Engineer: How does a binder cover greasy side chains when charged ones lie all around them? That is the problem at this site on a ParE-like toxin from a bacterial type II toxin-antitoxin system.

The target is: MTRIAEVIQAPVFEKQKKKLHKQDIKNLDTAVRTIINNPVAGDMKKGDLQGIRVYKYKSNDRQILLAYKVSDSTLFLYAFGSHENFYRDLKKYLQK

The starting design, a helical minibinder, is: NFMSEDERILFSFMLKFVKENMGEDILKKLLSLDKEELERRFAEKSSDLLREFKEAIESGEEDEEEIDELMAKFMIFAGEFTGEMLKNQ

This is the structural model for those sequences.
């Protein structure tokens, strides 16, 4: 089991976090702590050459996806966000 | 003209993501760039992601984990693209 020794936030992740209200920040921090304690908590598909994992958690009745990667002992936090209606709406427009 | 109809659709979804997740000020900075260069770079960089979305939609993909993976790729792309375009601004 990899022990996380360093956490690096991508610039976009930092900007997203700054926009969150206090409770959402607490929920995000809890998700990050969960990942630090169990770096394989997020799902990764076989064949994903980039090693990106997705951890899902709830915040204010919304499901949040947190994209991250672990390399050696470093946790890289890339981005997070809700996907509610996004795929359905994108599918609607692309199918026409 | 530098984007197909499908590329323009994905571009507008990226702008919405940026507004909702990174803020209005970041969106305004992105839109203040040279429009043709912004669109050209987006079309160039988004081609693989757009293909993946179109393939998933055509195949009728409904597996939650597959959709979540596509969403994660989109979020990472949107953040990296926005950051790259604004790096020297």
């Amino acid at each position: 089991m990899t022990r996380i020794a360093e956490v690096i936030q991508a610039p976009v992740f930092e900007k997203q976090k700054k926009k969150l209200h206090k409770q959402d920040i607490k929920n995000l921090d809890t998700a990050v702590r969960t990942i630090i304690n169990n770096p394989v908590a997020g799902d990764m598909k076989k064949g994903d050459l980039q090693g990106i994992r997705v951890y899902k958690y709830k915040s204010n009745d919304r499901q949040i996806l947190l994209a991250y990667k672990v390399s050696d002992s470093t946790l890289f936090l890339y981005a997070f966000g809700s996907h509610e209606n996004f795929y359905r709406d994108l599918k609607k427009y692309l199918q026409k | 003209n530098f984007m197909s109809e499908d590329e323009r659709i994905l571009f507008s979804f990226m702008l919405k993501f940026v507004k909702e997740n990174m803020g209005e000020d970041i969106l305004k900075k992105l839109l203040s760039l040279d429009k043709e260069e912004l669109e050209r770079r987006f079309a160039e960089k988004s081609s693989d992601l757009l293909r993946e979305f179109k393939e998933a939609i055509e195949s009728g993909e409904e597996d939650e984990e597959e959709i979540d993976e596509l969403m994660a790729k989109f979020m990472i792309f949107a953040g990296e693209f926005t950051g790259e375009m604004l790096k020297n601004q």

Analyst: All structures and outcomes here come from computation rather than measurement. Each variant is compared with the reference, the best design so far.

Engineer: What comes of changing binder isoleucine 57 to asparagine and methionine 75 to phenylalanine?

Analyst: Ile57, in helix 3, touches target Tyr87, Lys91, Leu94 and Gln95; Met75, in helix 4, meets target Leu65, Phe80 and Gly81. Predicted affinity is lower. Asn57 loses Tyr87 and Leu94, while Phe75 trades Phe80 for target Ser82 and His83. Reduced hydrophobic packing may be responsible.

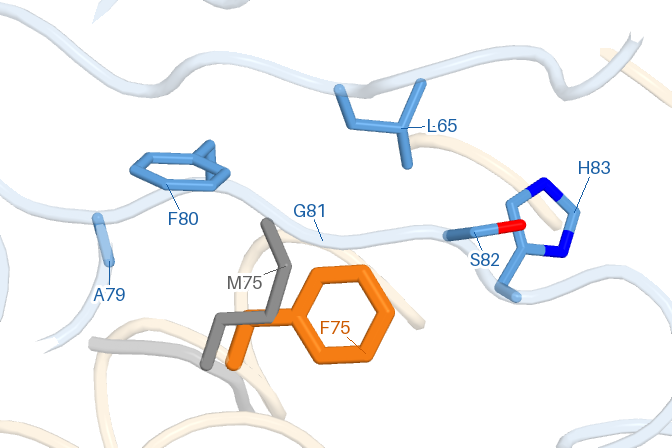
Methionine 75 (gray) to phenylalanine (orange), with target Leu65, Phe80, Gly81 and His83 in blue. Throughout, dashed lines are the polar contacts of just the one model drawn; some don't hold up in repeat predictions, and the text doesn't count them.

Engineer: And phenylalanine 13 to tyrosine, with alanine 56 to valine?

Analyst: Phe13, in helix 1, lies against target Phe86, Asp89, Leu90 and Tyr93; Ala56 grazes target Tyr87. The modelled interaction gets weaker. Tyr13 loses Phe86 and Val56 adds nothing, so perhaps the hydroxyl suits this largely nonpolar patch poorly.

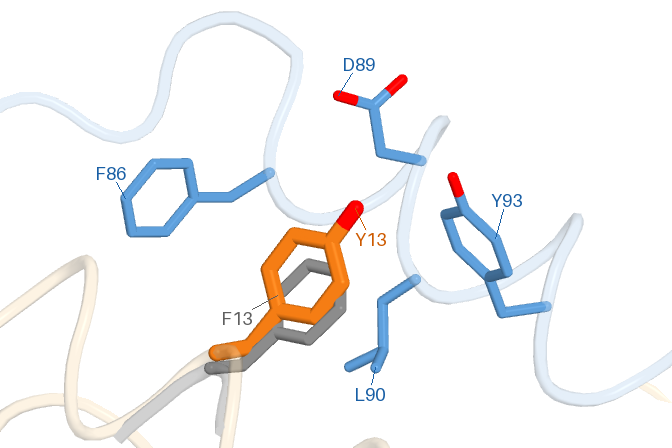
Phenylalanine 13 to tyrosine, beside target Phe86, Asp89, Leu90 and Tyr93.

Engineer: What about aspartate 68 to histidine and phenylalanine 74 to isoleucine?

Analyst: Asp68 forms a salt bridge with target Lys56, hydrogen-bonds to His83 and touches Leu65; Phe74 meets target Phe86. The pair is predicted to be damaging. Ile74 keeps its partner, but the binder shifts and His68 loses both polar links, a plausible cause.

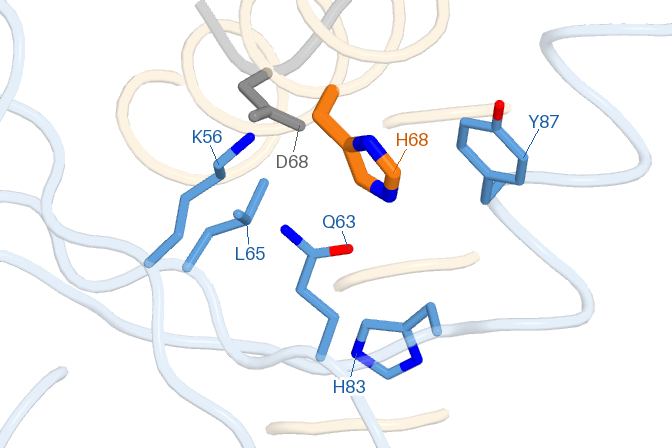
Aspartate 68 to histidine, near target Lys56, Leu65, His83 and Tyr87.

Engineer: Phenylalanine 53 to isoleucine, with glycine 79 to leucine?

Analyst: Phe53 rests on target Phe86, Tyr87 and Leu90; Gly79 hardly reaches target Val12. Predicted affinity is about the same. Ile53 keeps only Leu90, while Leu79 finds target Tyr78 and Ala79, possibly offsetting the loss.

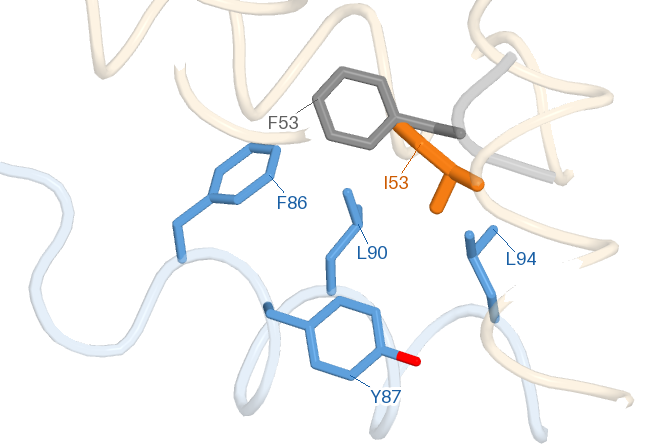
Phenylalanine 53 to isoleucine, with target Phe86, Tyr87, Leu90 and Leu94.

Engineer: How about glutamate 69 to phenylalanine and lysine 73 to phenylalanine?

Analyst: In helix 4, Glu69 touches target Lys45 and sits near the similarly charged target Asp48; Lys73 has no steady partner. The modelled interaction gets stronger, and both mutations enter the reference. Phe69 covers target Asp43, Met44, Lys45, Leu49 and Val54, with Phe73 also on Leu49. The binder shifts, bringing its Asn21 to target Gln16, Gly81 and Ser82. Added burial and relieved repulsion probably help, though neither mutation is isolated.

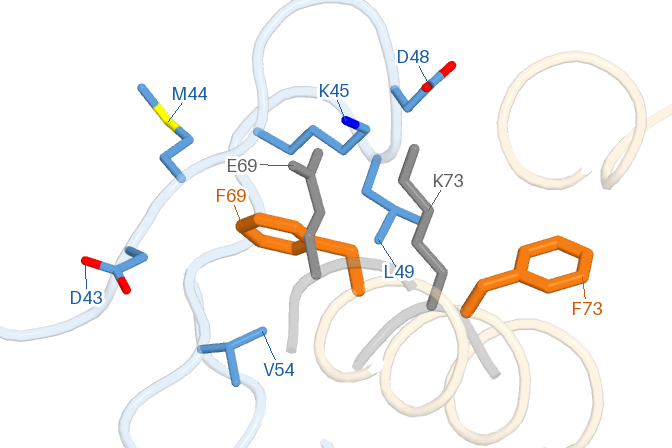
Glutamate 69 and lysine 73 to phenylalanine, near target Met44, Lys45, Asp48, Leu49 and Val54.

Engineer: And phenylalanine 53 to leucine, with methionine 75 to isoleucine?

Analyst: Phe53 now contacts target Tyr87, Leu90, Lys91 and Leu94, and Met75 target Ala79 and Phe80. Predicted affinity is lower. Ile75 keeps its partners and adds target Gly81, but Leu53 reaches only target Phe86 and Leu90. The binder moves and its Asn21 loses contacts, which may contribute.

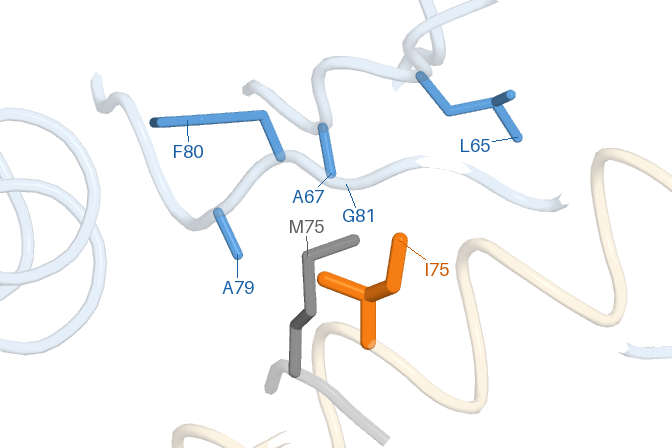
Methionine 75 to isoleucine, beside target Ala79, Phe80 and Gly81.

Engineer: Glutamate 62 to aspartate, plus glutamate 66 to threonine?

Analyst: Glu62, in a loop, bonds with target Tyr87 and Lys91; Glu66 pairs with target Lys45. The change is predicted to be tolerated, with no gain. Neither replacement holds a steady contact, suggesting that these polar links are dispensable.

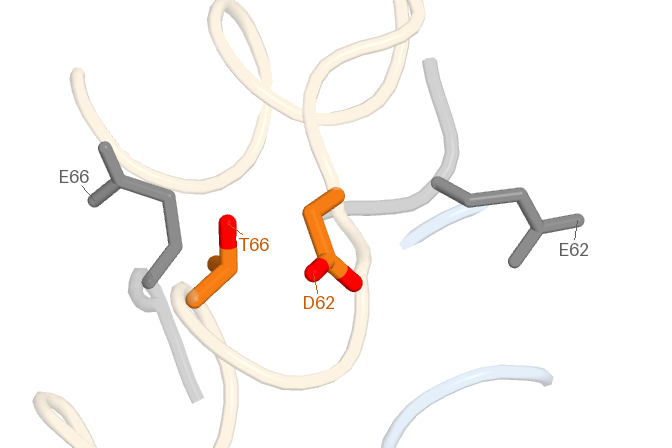
Glutamate 62 to aspartate and glutamate 66 to threonine, with the old binder overlaid on the new pose.

Engineer: What of aspartate 63 to serine and alanine 72 to proline?

Analyst: Asp63 has no regular partner, and Ala72 brushes target Leu49 and Val54. The modelled interaction weakens. Ser63 stays free, while Pro72 presses on target Val54 and Leu65. Proline may strain helix 4, and the shifted binder loses its Asn21 hydrogen bonds.

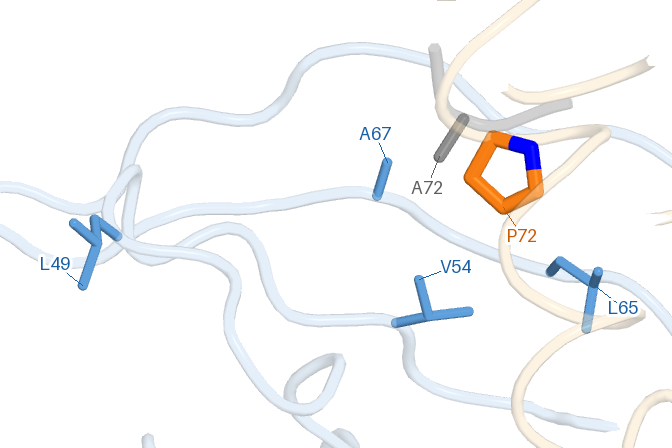
Alanine 72 to proline, among target Leu49, Val54, Leu65 and Ala67.

Engineer: Methionine 22 to histidine, with glutamate 84 to valine?

Analyst: Both original residues touch target Val12. Glu84, in the binder's tail, also hydrogen-bonds to it backbone to backbone and pairs with target Lys15. Predicted affinity is much lower. Both replacements still touch Val12 and His22 adds target Gln16, but Val84 loses both polar links, probably loosening the tail.

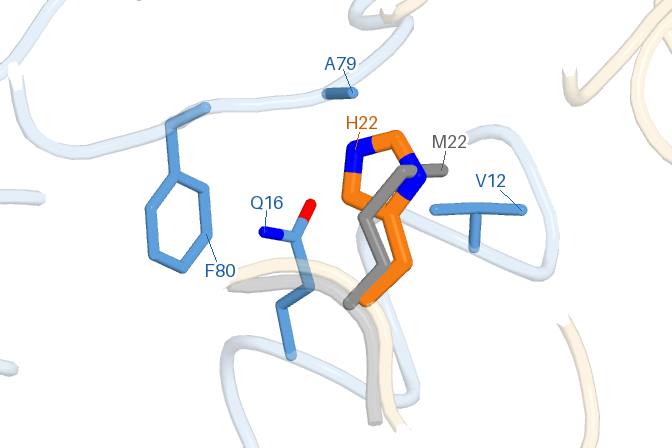
Methionine 22 to histidine, near target Val12 and Gln16.

Engineer: And isoleucine 67 to valine, with phenylalanine 69 to tyrosine?

Analyst: Ile67 meets target Tyr87, and Phe69 spans the patch around target Leu49. The modelled interaction is essentially unchanged. Val67 keeps Tyr87, while Tyr69 retains only target Lys45. So the broad packing of Phe69 may matter less than removing the glutamate or adding Phe73.

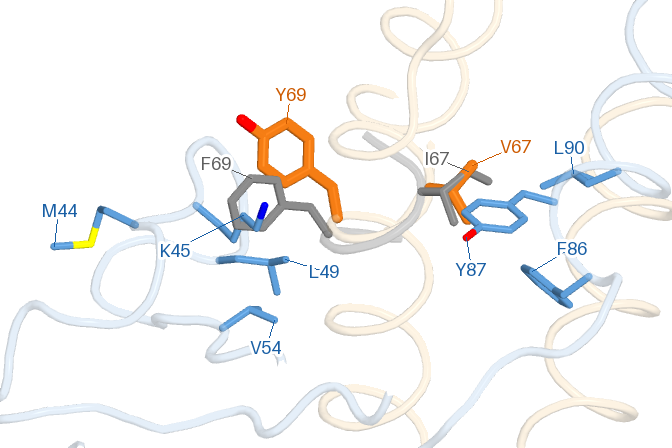
Phenylalanine 69 to tyrosine and isoleucine 67 to valine, with target Lys45, Leu49 and Tyr87.

Engineer: How do aspartate 6 to glutamate and leucine 49 to phenylalanine fare?

Analyst: Asp6 touches target Leu94, and the binder's Leu49 touches target Lys45. Predicted affinity holds about level. Glu6 keeps Leu94, while Phe49 meets target Phe86 and Leu90 in a shifted pose. That packing may balance the hydrogen bonds lost by binder Asn21.

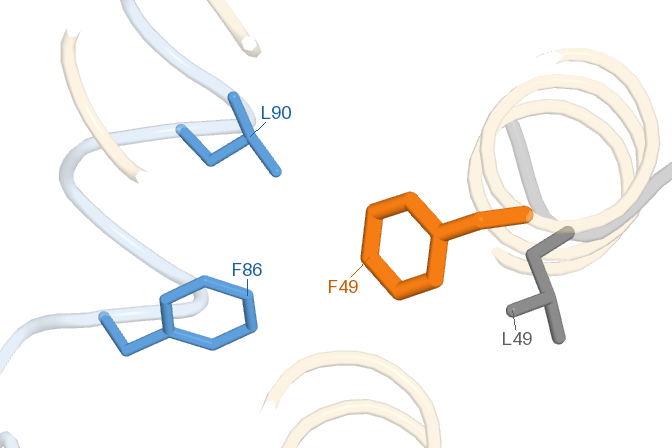
Leucine 49 to phenylalanine, near target Phe86 and Leu90, with the old binder overlaid on the new pose.

Engineer: Phenylalanine 17 to leucine, with alanine 72 to threonine?

Analyst: Phe17 skims target Gly81 and Ser82, as Ala72 does target Leu49 and Val54. This variant is predicted to be very damaging. Leu17 gains target Phe86, and Thr72 target Val54 and Ala67, but the binder moves and its Asn21 bonds break. As with proline, a larger residue at position 72 may displace the helix.

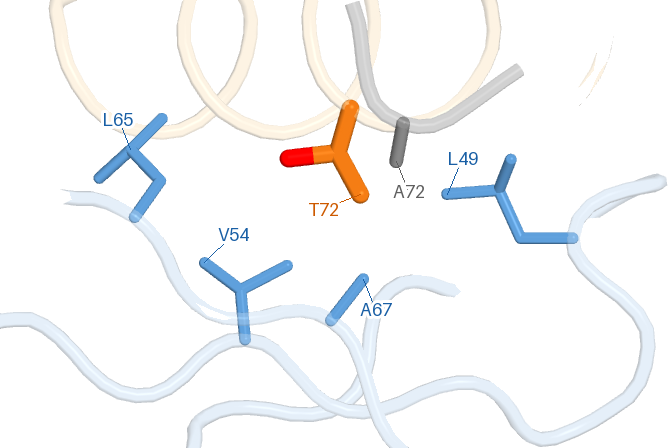
Alanine 72 to threonine, among target Leu49, Val54, Leu65 and Ala67.

Engineer: What about leucine 70 to isoleucine and methionine 75 to isoleucine?

Analyst: Leu70 just reaches target Leu90; Met75 lies on target Ala79 and Phe80. The modelled interaction gets far weaker. Ile70 settles against target Phe86 and Leu90, while Ile75 loses Phe80. The contacts hardly explain so large a drop, although side chains branching near the backbone may fit helix 4 poorly here.

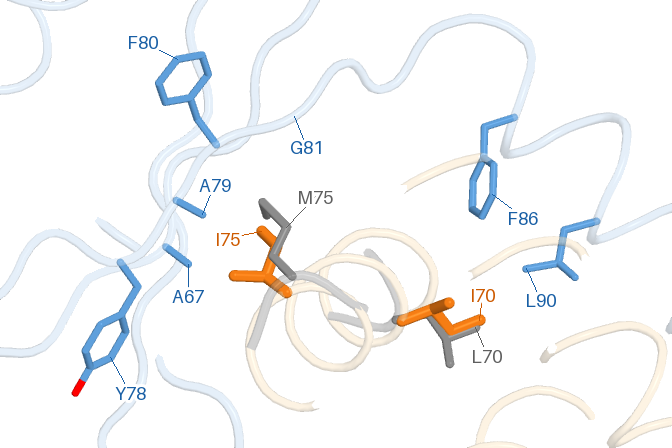
Methionine 75 and leucine 70 to isoleucine, with target Ala79, Phe80, Phe86 and Leu90.

Engineer: Aspartate 6 to glycine, plus methionine 85 to phenylalanine?

Analyst: Asp6 contacts target Leu94, and Met85 target Val12 and Tyr78. Predicted affinity is lower. The pose shifts, Gly6 scarcely meets Leu94, and Phe85 has no lasting contact. Glycine may loosen helix 1, or the rigid ring may not fit where methionine does.

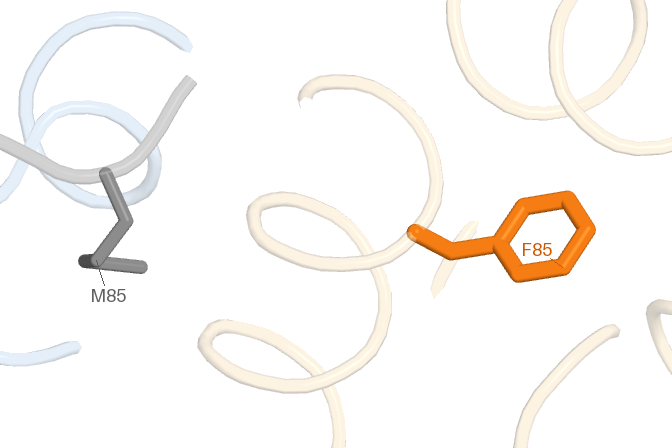
Methionine 85 to phenylalanine, with the old binder overlaid on the new pose.

Engineer: And isoleucine 26 to threonine, with glutamate 66 to threonine?

Analyst: Ile26, in helix 2, touches target Val12; Glu66 pairs with target Lys45. Predicted affinity is higher, and this becomes the reference. Thr26 hydrogen-bonds to target Lys15, while Thr66 only grazes Lys45. The new bond is a plausible cause, since Thr66 also appears in an earlier neutral variant, but neither mutation is tested alone.

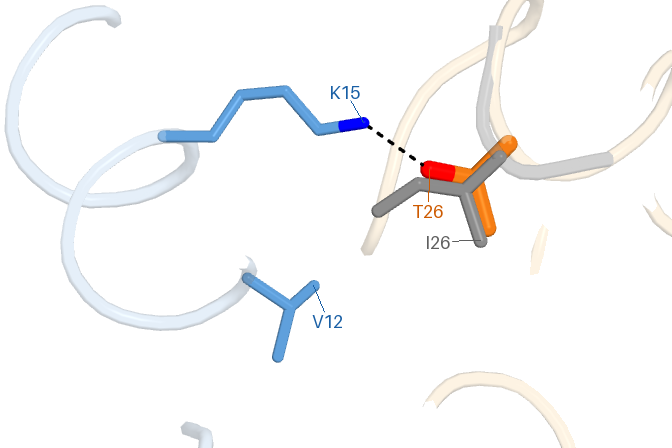
Isoleucine 26 to threonine, beside target Val12 and Lys15.

Engineer: Leucine 10 to arginine, with aspartate 48 to lysine?

Analyst: Leu10 rests on target Leu90, and the binder's Asp48 lies near the target's own Asp48. The modelled interaction gets much weaker. Lys48 removes that repulsion but makes little contact. Arg10 has no stable partner, and binder Asp6 and Ile9 lose target Leu94, suggesting that a charge disrupts the hydrophobic face of helix 1.

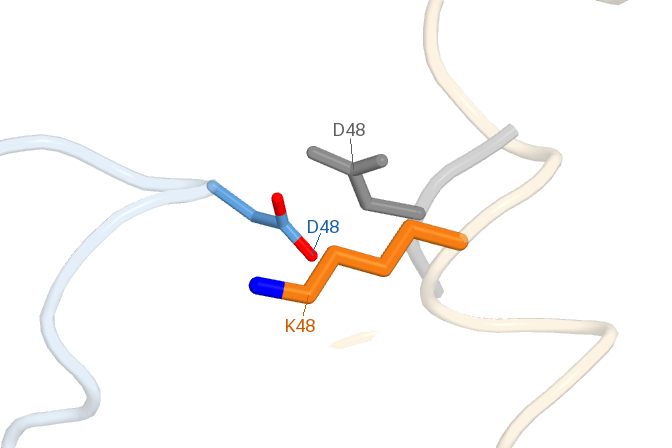
Binder aspartate 48 to lysine, near target Asp48.

Engineer: What of phenylalanine 53 to alanine and leucine 70 to asparagine?

Analyst: Phe53 covers target Tyr87, Leu90, Lys91 and Leu94; Leu70 brushes Leu90. The mutations are predicted to be damaging. The binder shifts, leaving Ala53 faintly touching Leu94 and Asn70 grazing Tyr87. Lost hydrophobic bulk is the likely reason.

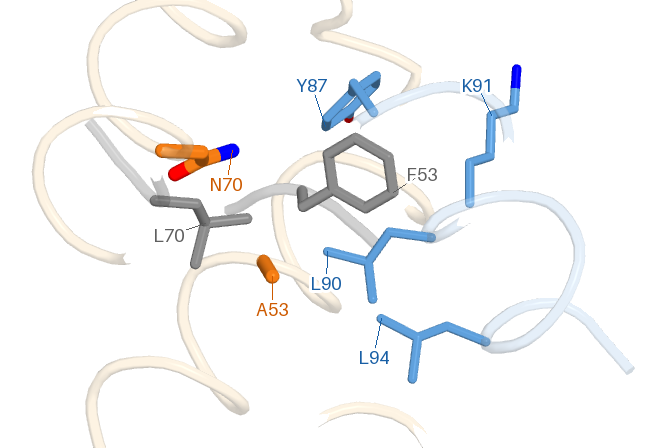
Phenylalanine 53 to alanine and leucine 70 to asparagine, with target Tyr87, Leu90, Lys91 and Leu94.

Engineer: Which design is best overall?

Analyst: The one carrying Thr26, Thr66, Phe69 and Phe73. Its predicted affinity is far higher than the starting design's, and its interface is modelled with confidence.

Its sequence is: NFMSEDERILFSFMLKFVKENMGEDTLKKLLSLDKEELERRFAEKSSDLLREFKEAIESGEEDEETIDFLMAFFMIFAGEFTGEMLKNQ

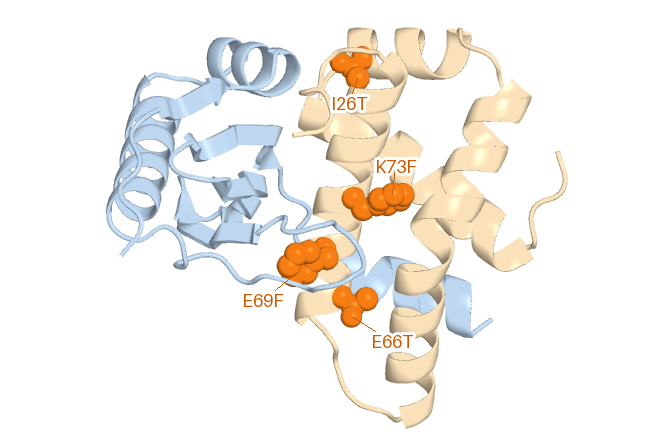
The final complex, with the target pale blue, the binder pale orange and the mutated side chains as orange spheres.

Engineer: So what does this target want from a binder?

Analyst: The predictions favor hydrophobic cover for the target helix bearing Phe86, Leu90 and Leu94, supplied by binder Leu10, Phe13, Phe53 and Ile57. Along binder helix 4, they favor aromatic rings at 69 and 73, a small alanine at 72, a flexible methionine at 75, and Asp68 facing target Lys56. Around target Val12 and Lys15, they favor binder Met22 and Met85 for packing, with Thr26 and Glu84 as polar partners.

They argue against charge at binder position 10, larger residues at 72, isoleucine or phenylalanine at 75, and stripping the bulk from 53 and 70 together. The salt bridges from binder positions 62 and 66 appear expendable. Because the mutations come in pairs, each single-position preference remains an inference.